Designing a nanobody against the ATP-cone domain of an anaerobic ribonucleotide reductase

The target is the ATP-cone domain of Escherichia coli anaerobic ribonucleoside-triphosphate reductase.

Target sequence: PHVMKRDGCKVPFKSERIKEAILRAAKAAEVDDADYCATVAAVVSEQMQGRNQVDINEIQTAVENQLMSGPYKQLARAYIEYRHDRDIER

Starting nanobody, numbered sequentially along the chain: DVQLVESGGGLVQAGGSLRLSCAASGFTFSSYTMYWGRQAPGKGREWVSGIGGSTGRTYYADSVKGRFTISRDNAKNTLYLQMNNLKPEDTALYYCARVESSEDIRAYWGQGTQVTVSS

Predicted starting complex, target first:
């Protein structure tokens, strides 16, 4: 699938970018668990299967939902705060 | 080619137990973080439990913590999920998946094995 960014550009969907965003939030939340972060990225990537094109906001929401159901609530909170700050800085 | 084949599902009464297996082939099983996911009818996919490749560290979703145990046997290239004290809300198609560490492509998964918990 491809990701539709906020500026209208399309890029190939890459789970590594999702994993990197989660890892940054995990660092901010002092969660030292790279394996879990990679797992969430993989699950979100699976959810986007069969989609031709995915809005970046759909991806961010899927990540938030996965983190909220998992073992690290502080990571979920940090991830949501990271997304909001980046939106403001645009 | 990467193959993941789930088995061990079935119909069980609430409070019962099942042990799921995931036979892996086509890759160096011991090197990869693996996880179990599930998909209930009409719902999106839900992560259930994961186990690290090199660390062996295990992870559980809040909804299954204390009831499910993930494990792996690297000599047999097999991932397991021991499910105890099953509840009707655990009813789902359970699948195993390999976590990619550096690639953009989605985790590979199998066809799944159905778990149905009757009240």
């Amino acid at each position: 699938p491809h990701v539709m960014k906020r500026d209208g550009c399309k890029v190939p969907f890459k789970s590594e970018r999702i994993k990197e965003a989660i890892l940054r939030a995990a660092k901010a939340a002092e969660v030292d668990d790279a394996d879990y972060c990679a797992t969430v990225a993989a699950v979100v990537s699976e959810q986007m299967q069969g989609r031709n094109q995915v809005d970046i906001n759909e991806i961010q929401t899927a990540v938030e939902n996965q983190l909220m159901s998992g073992p690290y609530k502080q990571l979920a909170r940090a991830y949501i705060e990271y997304r909001h700050d980046r939106d403001i800085e645009r | 080619d990467v193959q993941l084949v789930e088995s061990g599902g079935g119909l069980v009464q609430a409070g019962g137990s099942l042990r799921l297996s995931c036979a892996a082939s086509g890759f160096t099983f011991s090197s990869y973080t693996m996880y179990w996911g599930r998909q209930a009818p009409g719902k999106g996919r839900e992560w259930v439990s994961g186990i690290g490749g090199s660390t062996g560290r295990t992870y559980y979703a809040d909804s299954v913590k204390g009831r499910f145990t993930i494990s792996r046997d690297n000599a047999k290239n097999t991932l397991y999920l021991q499910m105890n004290n099953l509840k009707p809300e655990d009813t789902a198609l359970y699948y195993c998946a390999r976590v990619e560490s550096s690639e953009d492509i989605r985790a590979y998964w199998g066809q799944g094995t159905q778990v149905t918990v009757s009240s």

None of these binders has been made or tested, so every structure and binding effect is a prediction.

1. If the starting nanobody, our template, acquires Y35W/T55Y, which way does binding move? Downward, according to the prediction. Binder Y35 in CDR1 lies against target T39, A42 and V43 and hydrogen-bonds to E46, while binder T55 in CDR2 hydrogen-bonds to target D35. The variant cannot be placed reliably on the target. Larger rings may crowd these sites, though either substitution could be responsible.

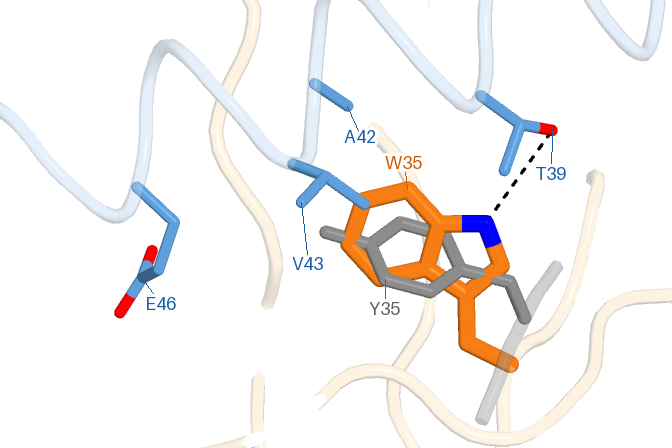
Y35W is shown with the old side chain in gray, the new one in orange, and target T39, A42, V43 and E46 in blue. The close-ups each come from a single predicted structure, whose polar contacts are dashed; only those that persist from model to model count as bonds in the text.

2. Can we introduce S102I/R106K without losing binding? No, predicted binding drops. In the template's CDR3, S102 has no consistent partner and R106 only grazes target Q49. The variant's position is uncertain, and such sparse contacts do not explain the loss.

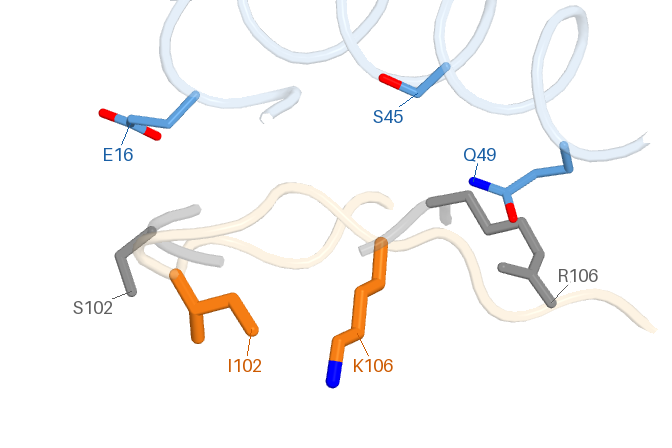
S102I/R106K is shown with target E16, S45 and Q49.

3. Should we worry about what R57K/S102M does to binding? Yes, binding is predicted to worsen. Binder R57 in CDR2 hydrogen-bonds to the backbone of target D32. Lysine keeps the charge but may not reproduce arginine's hydrogen-bond geometry. With no dependable model of this complex, the methionine remains a suspect too.

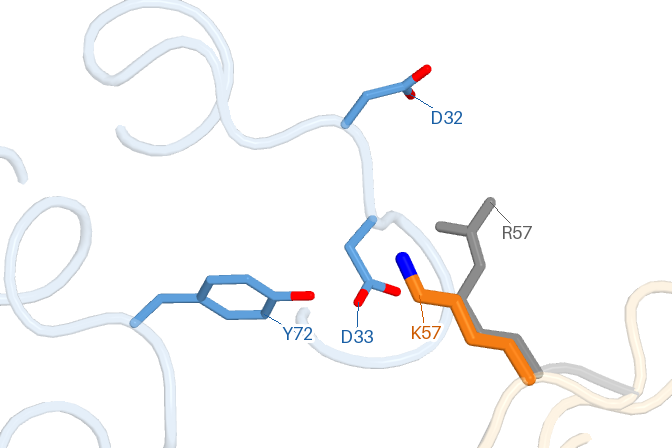
R57K is shown with target D32, D33 and Y72.

4. Say we engineer S101M/D104S into the binder: gain, loss or no real change? A predicted loss. Binder S101 and D104 make only glancing contact with target K19 and S15, respectively. The variant has no clear binding arrangement, so the cause stays open.

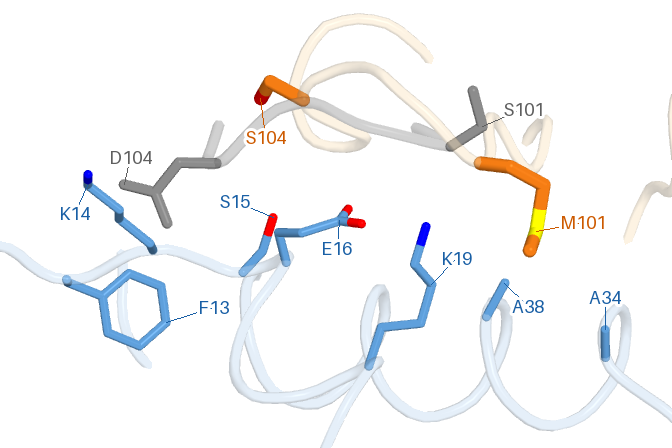
S101M/D104S is shown with target K14, S15, E16 and K19.

5. Would you expect T33Y/Y35H to help the binder engage the target? No, it is expected to hinder engagement. Binder T33 rests against target D35 and hydrogen-bonds to it, and tyrosine may be too large there. Histidine at binder position 35 may fall short of target E46. Both ideas are inferences, since the new contacts cannot be modelled reliably.

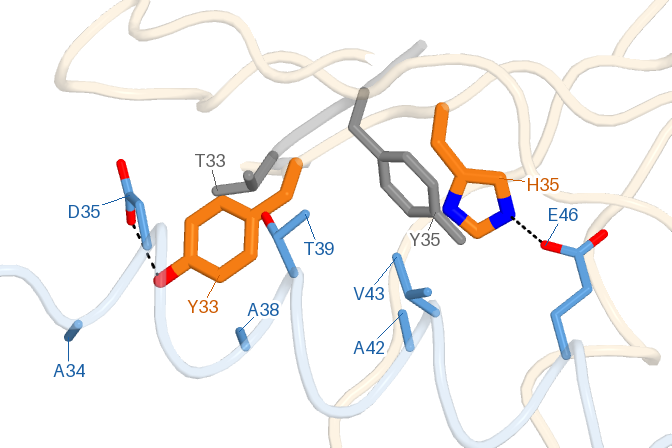
T33Y/Y35H is shown with target D35, T39, A42, V43 and E46.

6. Is Y35P/Y59M worth keeping for binding? Not especially; predicted binding barely changes, and the template stays. Of binder Y35's partners, proline keeps only target T39. Methionine trades binder Y59's contacts with target D33 and Y36, including the D33 hydrogen bond, for target P71 and Y72. Binder W47 leaves target V43 but gains a backbone hydrogen bond to Q66, binder R57 meets target Y72, and binder Y95 loses target E46. The new contacts may offset the lost ones.

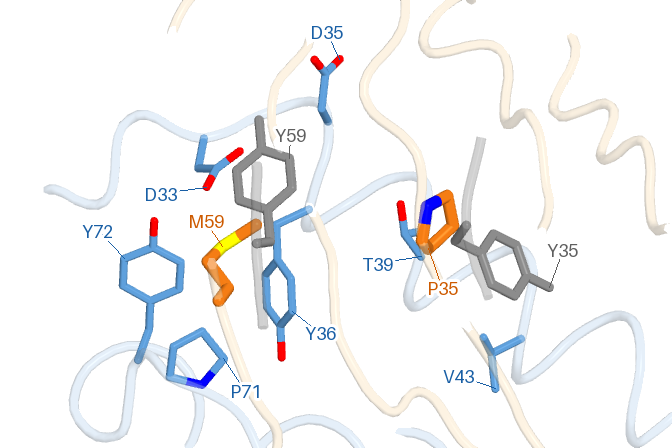
Y35P/Y59M is shown with target D33, Y36, T39, V43, P71 and Y72.

7. If the template acquires R57Y/D104W, which way does binding move? Downward, the prediction says. Tyrosine removes a positive charge near the acidic target residues D32 and D33, and tryptophan adds bulk where binder D104 skims target S15. Either could hurt, but no trustworthy structure shows how.

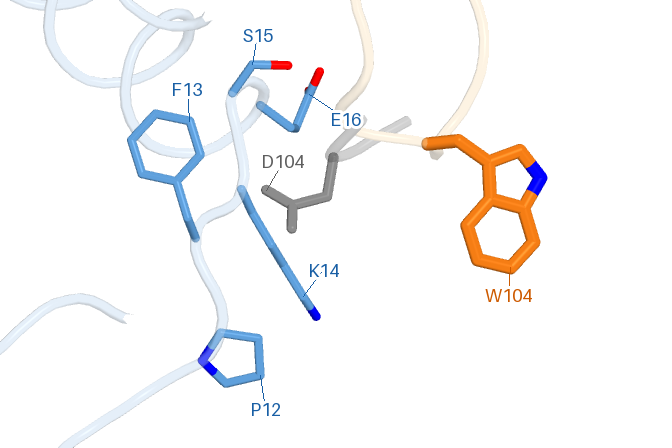
D104W is laid onto the template's pose beside target K14, S15 and E16.

8. Can we introduce S101F/R106L without losing binding? No, binding is expected to drop. The original side chains only brush target K19 and Q49. Hydrophobic replacements may suit these polar neighbors poorly, although the variant's placement is too uncertain to tell.

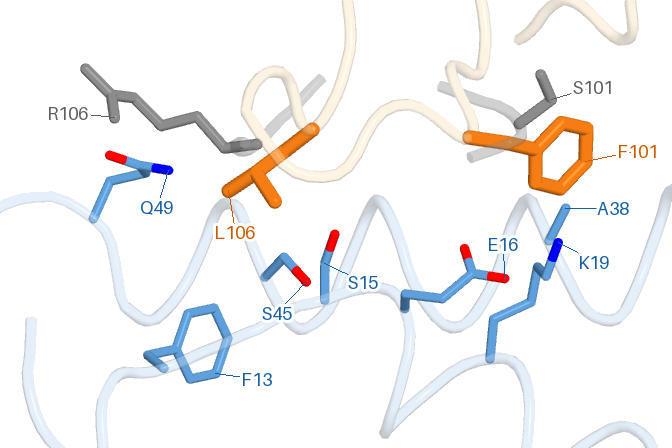
S101F/R106L is shown with target S15, E16, K19, S45 and Q49.

9. Should we worry about what G52P/D104T does to binding? Yes, computed binding worsens. Binder G52 sits at the edge of target D35, and proline may restrict a CDR2 backbone that needs glycine's freedom. No clear complex emerges, and the substitution near target S15 could also contribute.

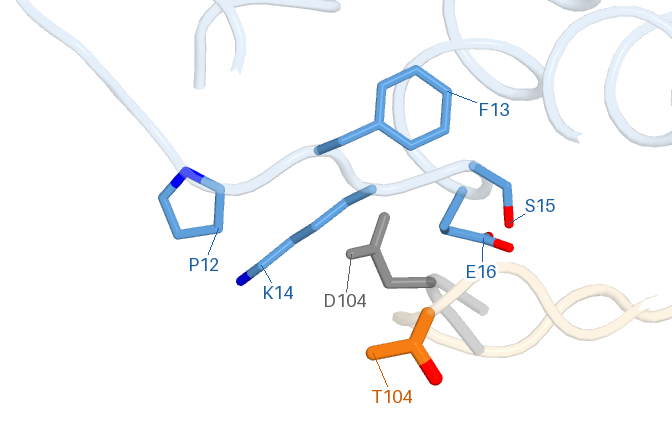
D104T is shown with target K14, S15 and E16.

10. Say we engineer in G52N/V99I: gain, loss or no real change? A loss is predicted. Binder V99 in CDR3 nestles against A38, T39 and A42 on a target helix. Isoleucine may overfill that spot, or asparagine may fit poorly in place of glycine. The variant's contacts remain unresolved.

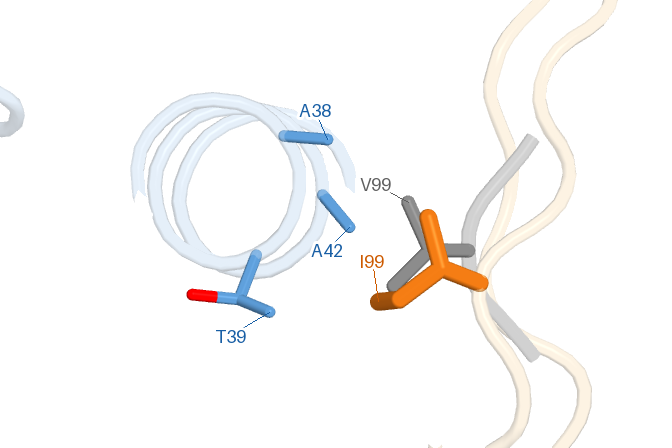
V99I is shown with target A38, T39 and A42.

11. Would you expect Y35T/R106S to help engagement? No, it is predicted to hinder it. The variant has no reliable placement, but threonine is probably too short to cover the target helix and reach E46. Proline also gives up that reach in variant 6 without a net cost, so compensating contacts or the accompanying substitution may matter.

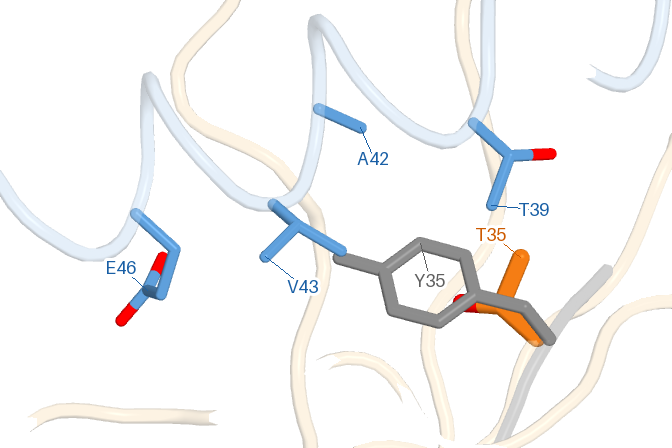
Y35T is shown with target T39, A42, V43 and E46.

12. Is R57V/S102H worth keeping for binding? No, predicted binding declines, and the bound arrangement is uncertain. A valine side chain cannot hydrogen-bond to the backbone of target D32. Lysine, tyrosine and valine at binder position 57 all appear in poorer variants, which suggests a preference for arginine, though none is tried alone.

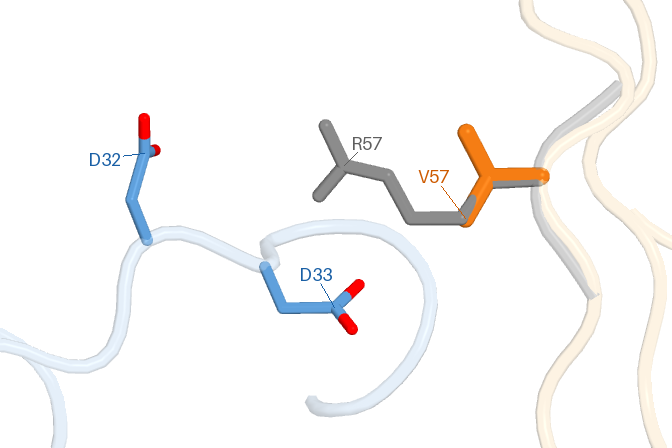
R57V is laid onto the template's pose beside target D32 and D33.

13. If the template acquires I105V/A107P, which way does binding move? Sharply upward in the prediction, and this variant becomes the template. Where binder A107 only grazes target A42 and E46, proline sits against both. Its ring may fill space along the helix and stiffen CDR3. Binder V105 has no consistent partner, whereas I105 brushes target S15. The gain belongs to the pair, and it comes although binder Y35 loses target T39 and binder W47 loses target Y36.

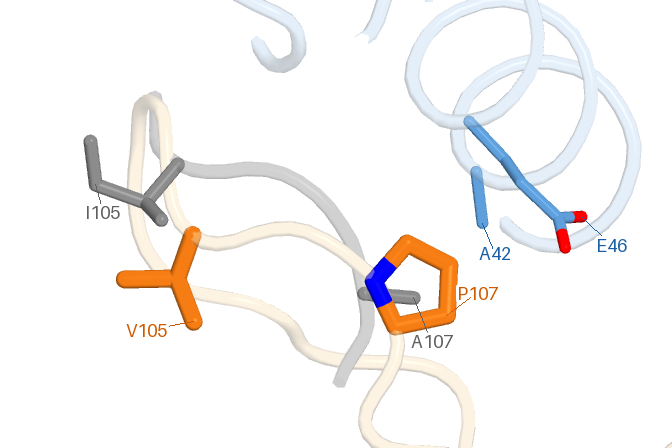
I105V/A107P is shown with target A42 and E46.

14. Can we introduce T55N/E103P without losing binding? No, predicted binding falls steeply. Binder T55 hydrogen-bonds to target D35, and binder E103 lightly contacts target K14, S15 and E16. Proline removes a negative charge near that lysine and may distort CDR3, but there is no dependable structure to confirm this.

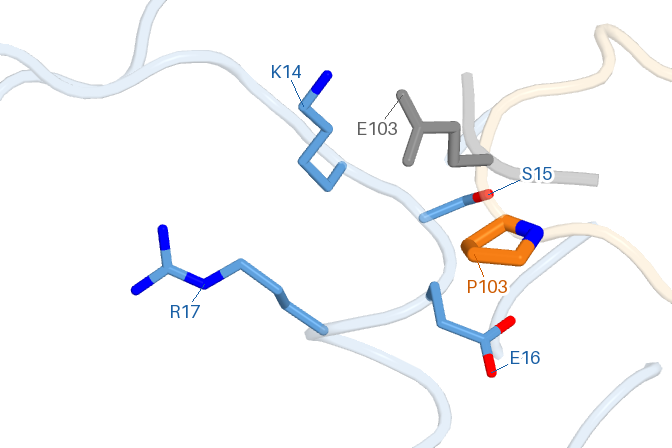
E103P is laid onto the template's pose beside target K14, S15, E16 and R17.

15. Should we worry about what S54K/P107V does to binding? Yes, it is predicted to become much worse. Binder V107 keeps target A42 but loses E46, and binder K54 lacks serine's faint contact with target D35. Binder W109 also leaves target Q49. New contacts from binder R45 to target Q47 and binder V105 to target A42 do not compensate. This fits an important role for the proline, though the lysine may share the blame.

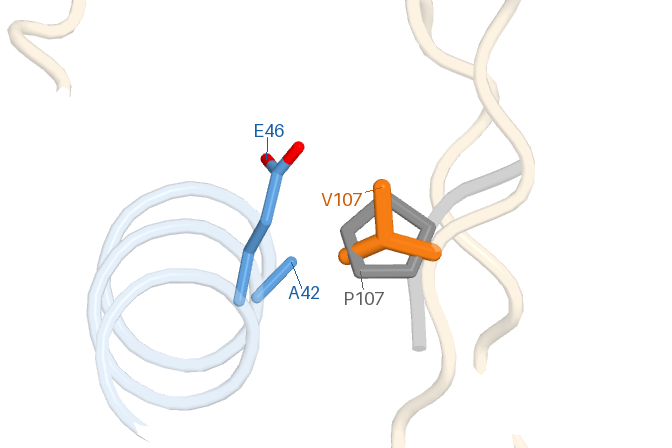
P107V is shown with target A42 and E46.

16. Say we engineer in T33N/T55N: gain, loss or no real change? A predicted gain, and both substitutions join the template. Each original threonine hydrogen-bonds to target D35. Both asparagines now lie against that residue, with binder N33 bonding to its backbone and binder N55 bonding to it through its own backbone. N55 also hydrogen-bonds to target D33, and the backbone of binder G53 bonds to target D35. Target T39 regains binder Y35 and loses binder W47. The richer polar network plausibly explains the gain, and the presence of T55N here points toward E103P as the trouble in variant 14.

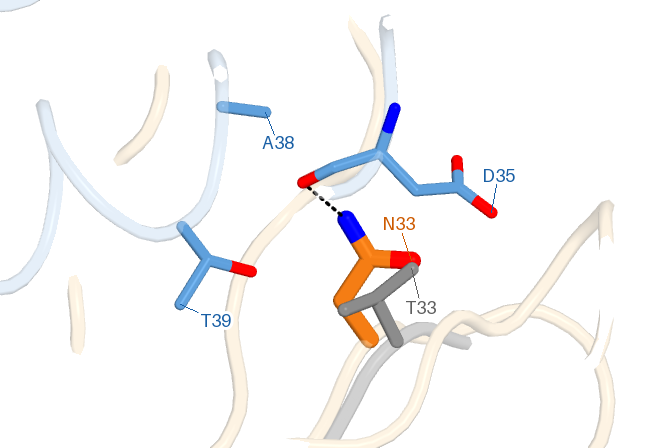
T33N is shown with target D35, A38 and T39.

17. Would you expect F29V/G53S to help engagement? Yes, it is predicted to help, and both substitutions are kept. Binder position 29 has no consistent target contact before or after, and binder S53 retains glycine's backbone hydrogen bond to target D35. Binder N55 actually loses its contacts with target D33 and D35, so the contacts do not explain the improvement.

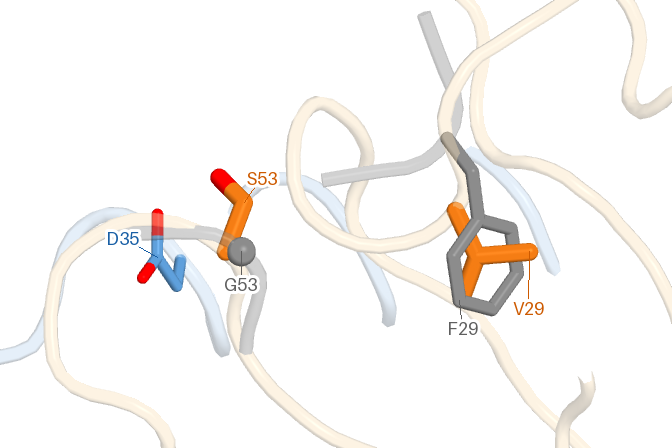
F29V/G53S is shown with target D35.

The best design overall is variant 17, which carries F29V/T33N/G53S/T55N/I105V/A107P. It is predicted to bind far better than the start, and its interface is modelled with confidence.

Final sequence: DVQLVESGGGLVQAGGSLRLSCAASGFTVSSYNMYWGRQAPGKGREWVSGIGSSNGRTYYADSVKGRFTISRDNAKNTLYLQMNNLKPEDTALYYCARVESSEDVRPYWGQGTQVTVSS

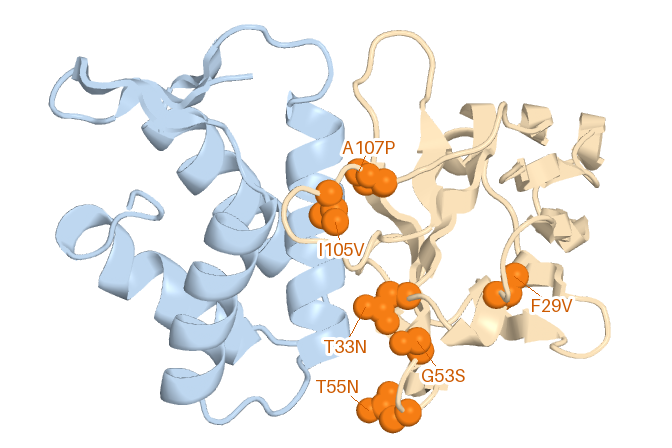
The final complex is shown with the target in pale blue, the binder in pale orange, and side chains that differ from the start as orange spheres.

The predictions favor a binder that covers the target helix from Y36 to E46 with aromatic and compact nonpolar side chains. Binder Y35 and W47 share target V43, while binder V99 and P107 meet target A42. Target E46 takes hydrogen bonds from binder Y35 and Y95 and a salt bridge from binder R45.

The target's acidic D32, D33 and D35 favor hydrogen-bond donors, supplied by the binder's small polar N33, S53 and S54 and its longer R57 and Y59. Target K14 and K73 pair with the acidic binder residues E103 and D62, respectively.

Because substitutions come in pairs, the cautions are tentative. The predictions discourage replacing binder G52, R57, E103 or P107, enlarging V99, or putting bulky rings at binder positions 33, 55, 101 and 104. Binder Y35 is also best kept, since its replacement breaks even only in a variant that gains contacts elsewhere.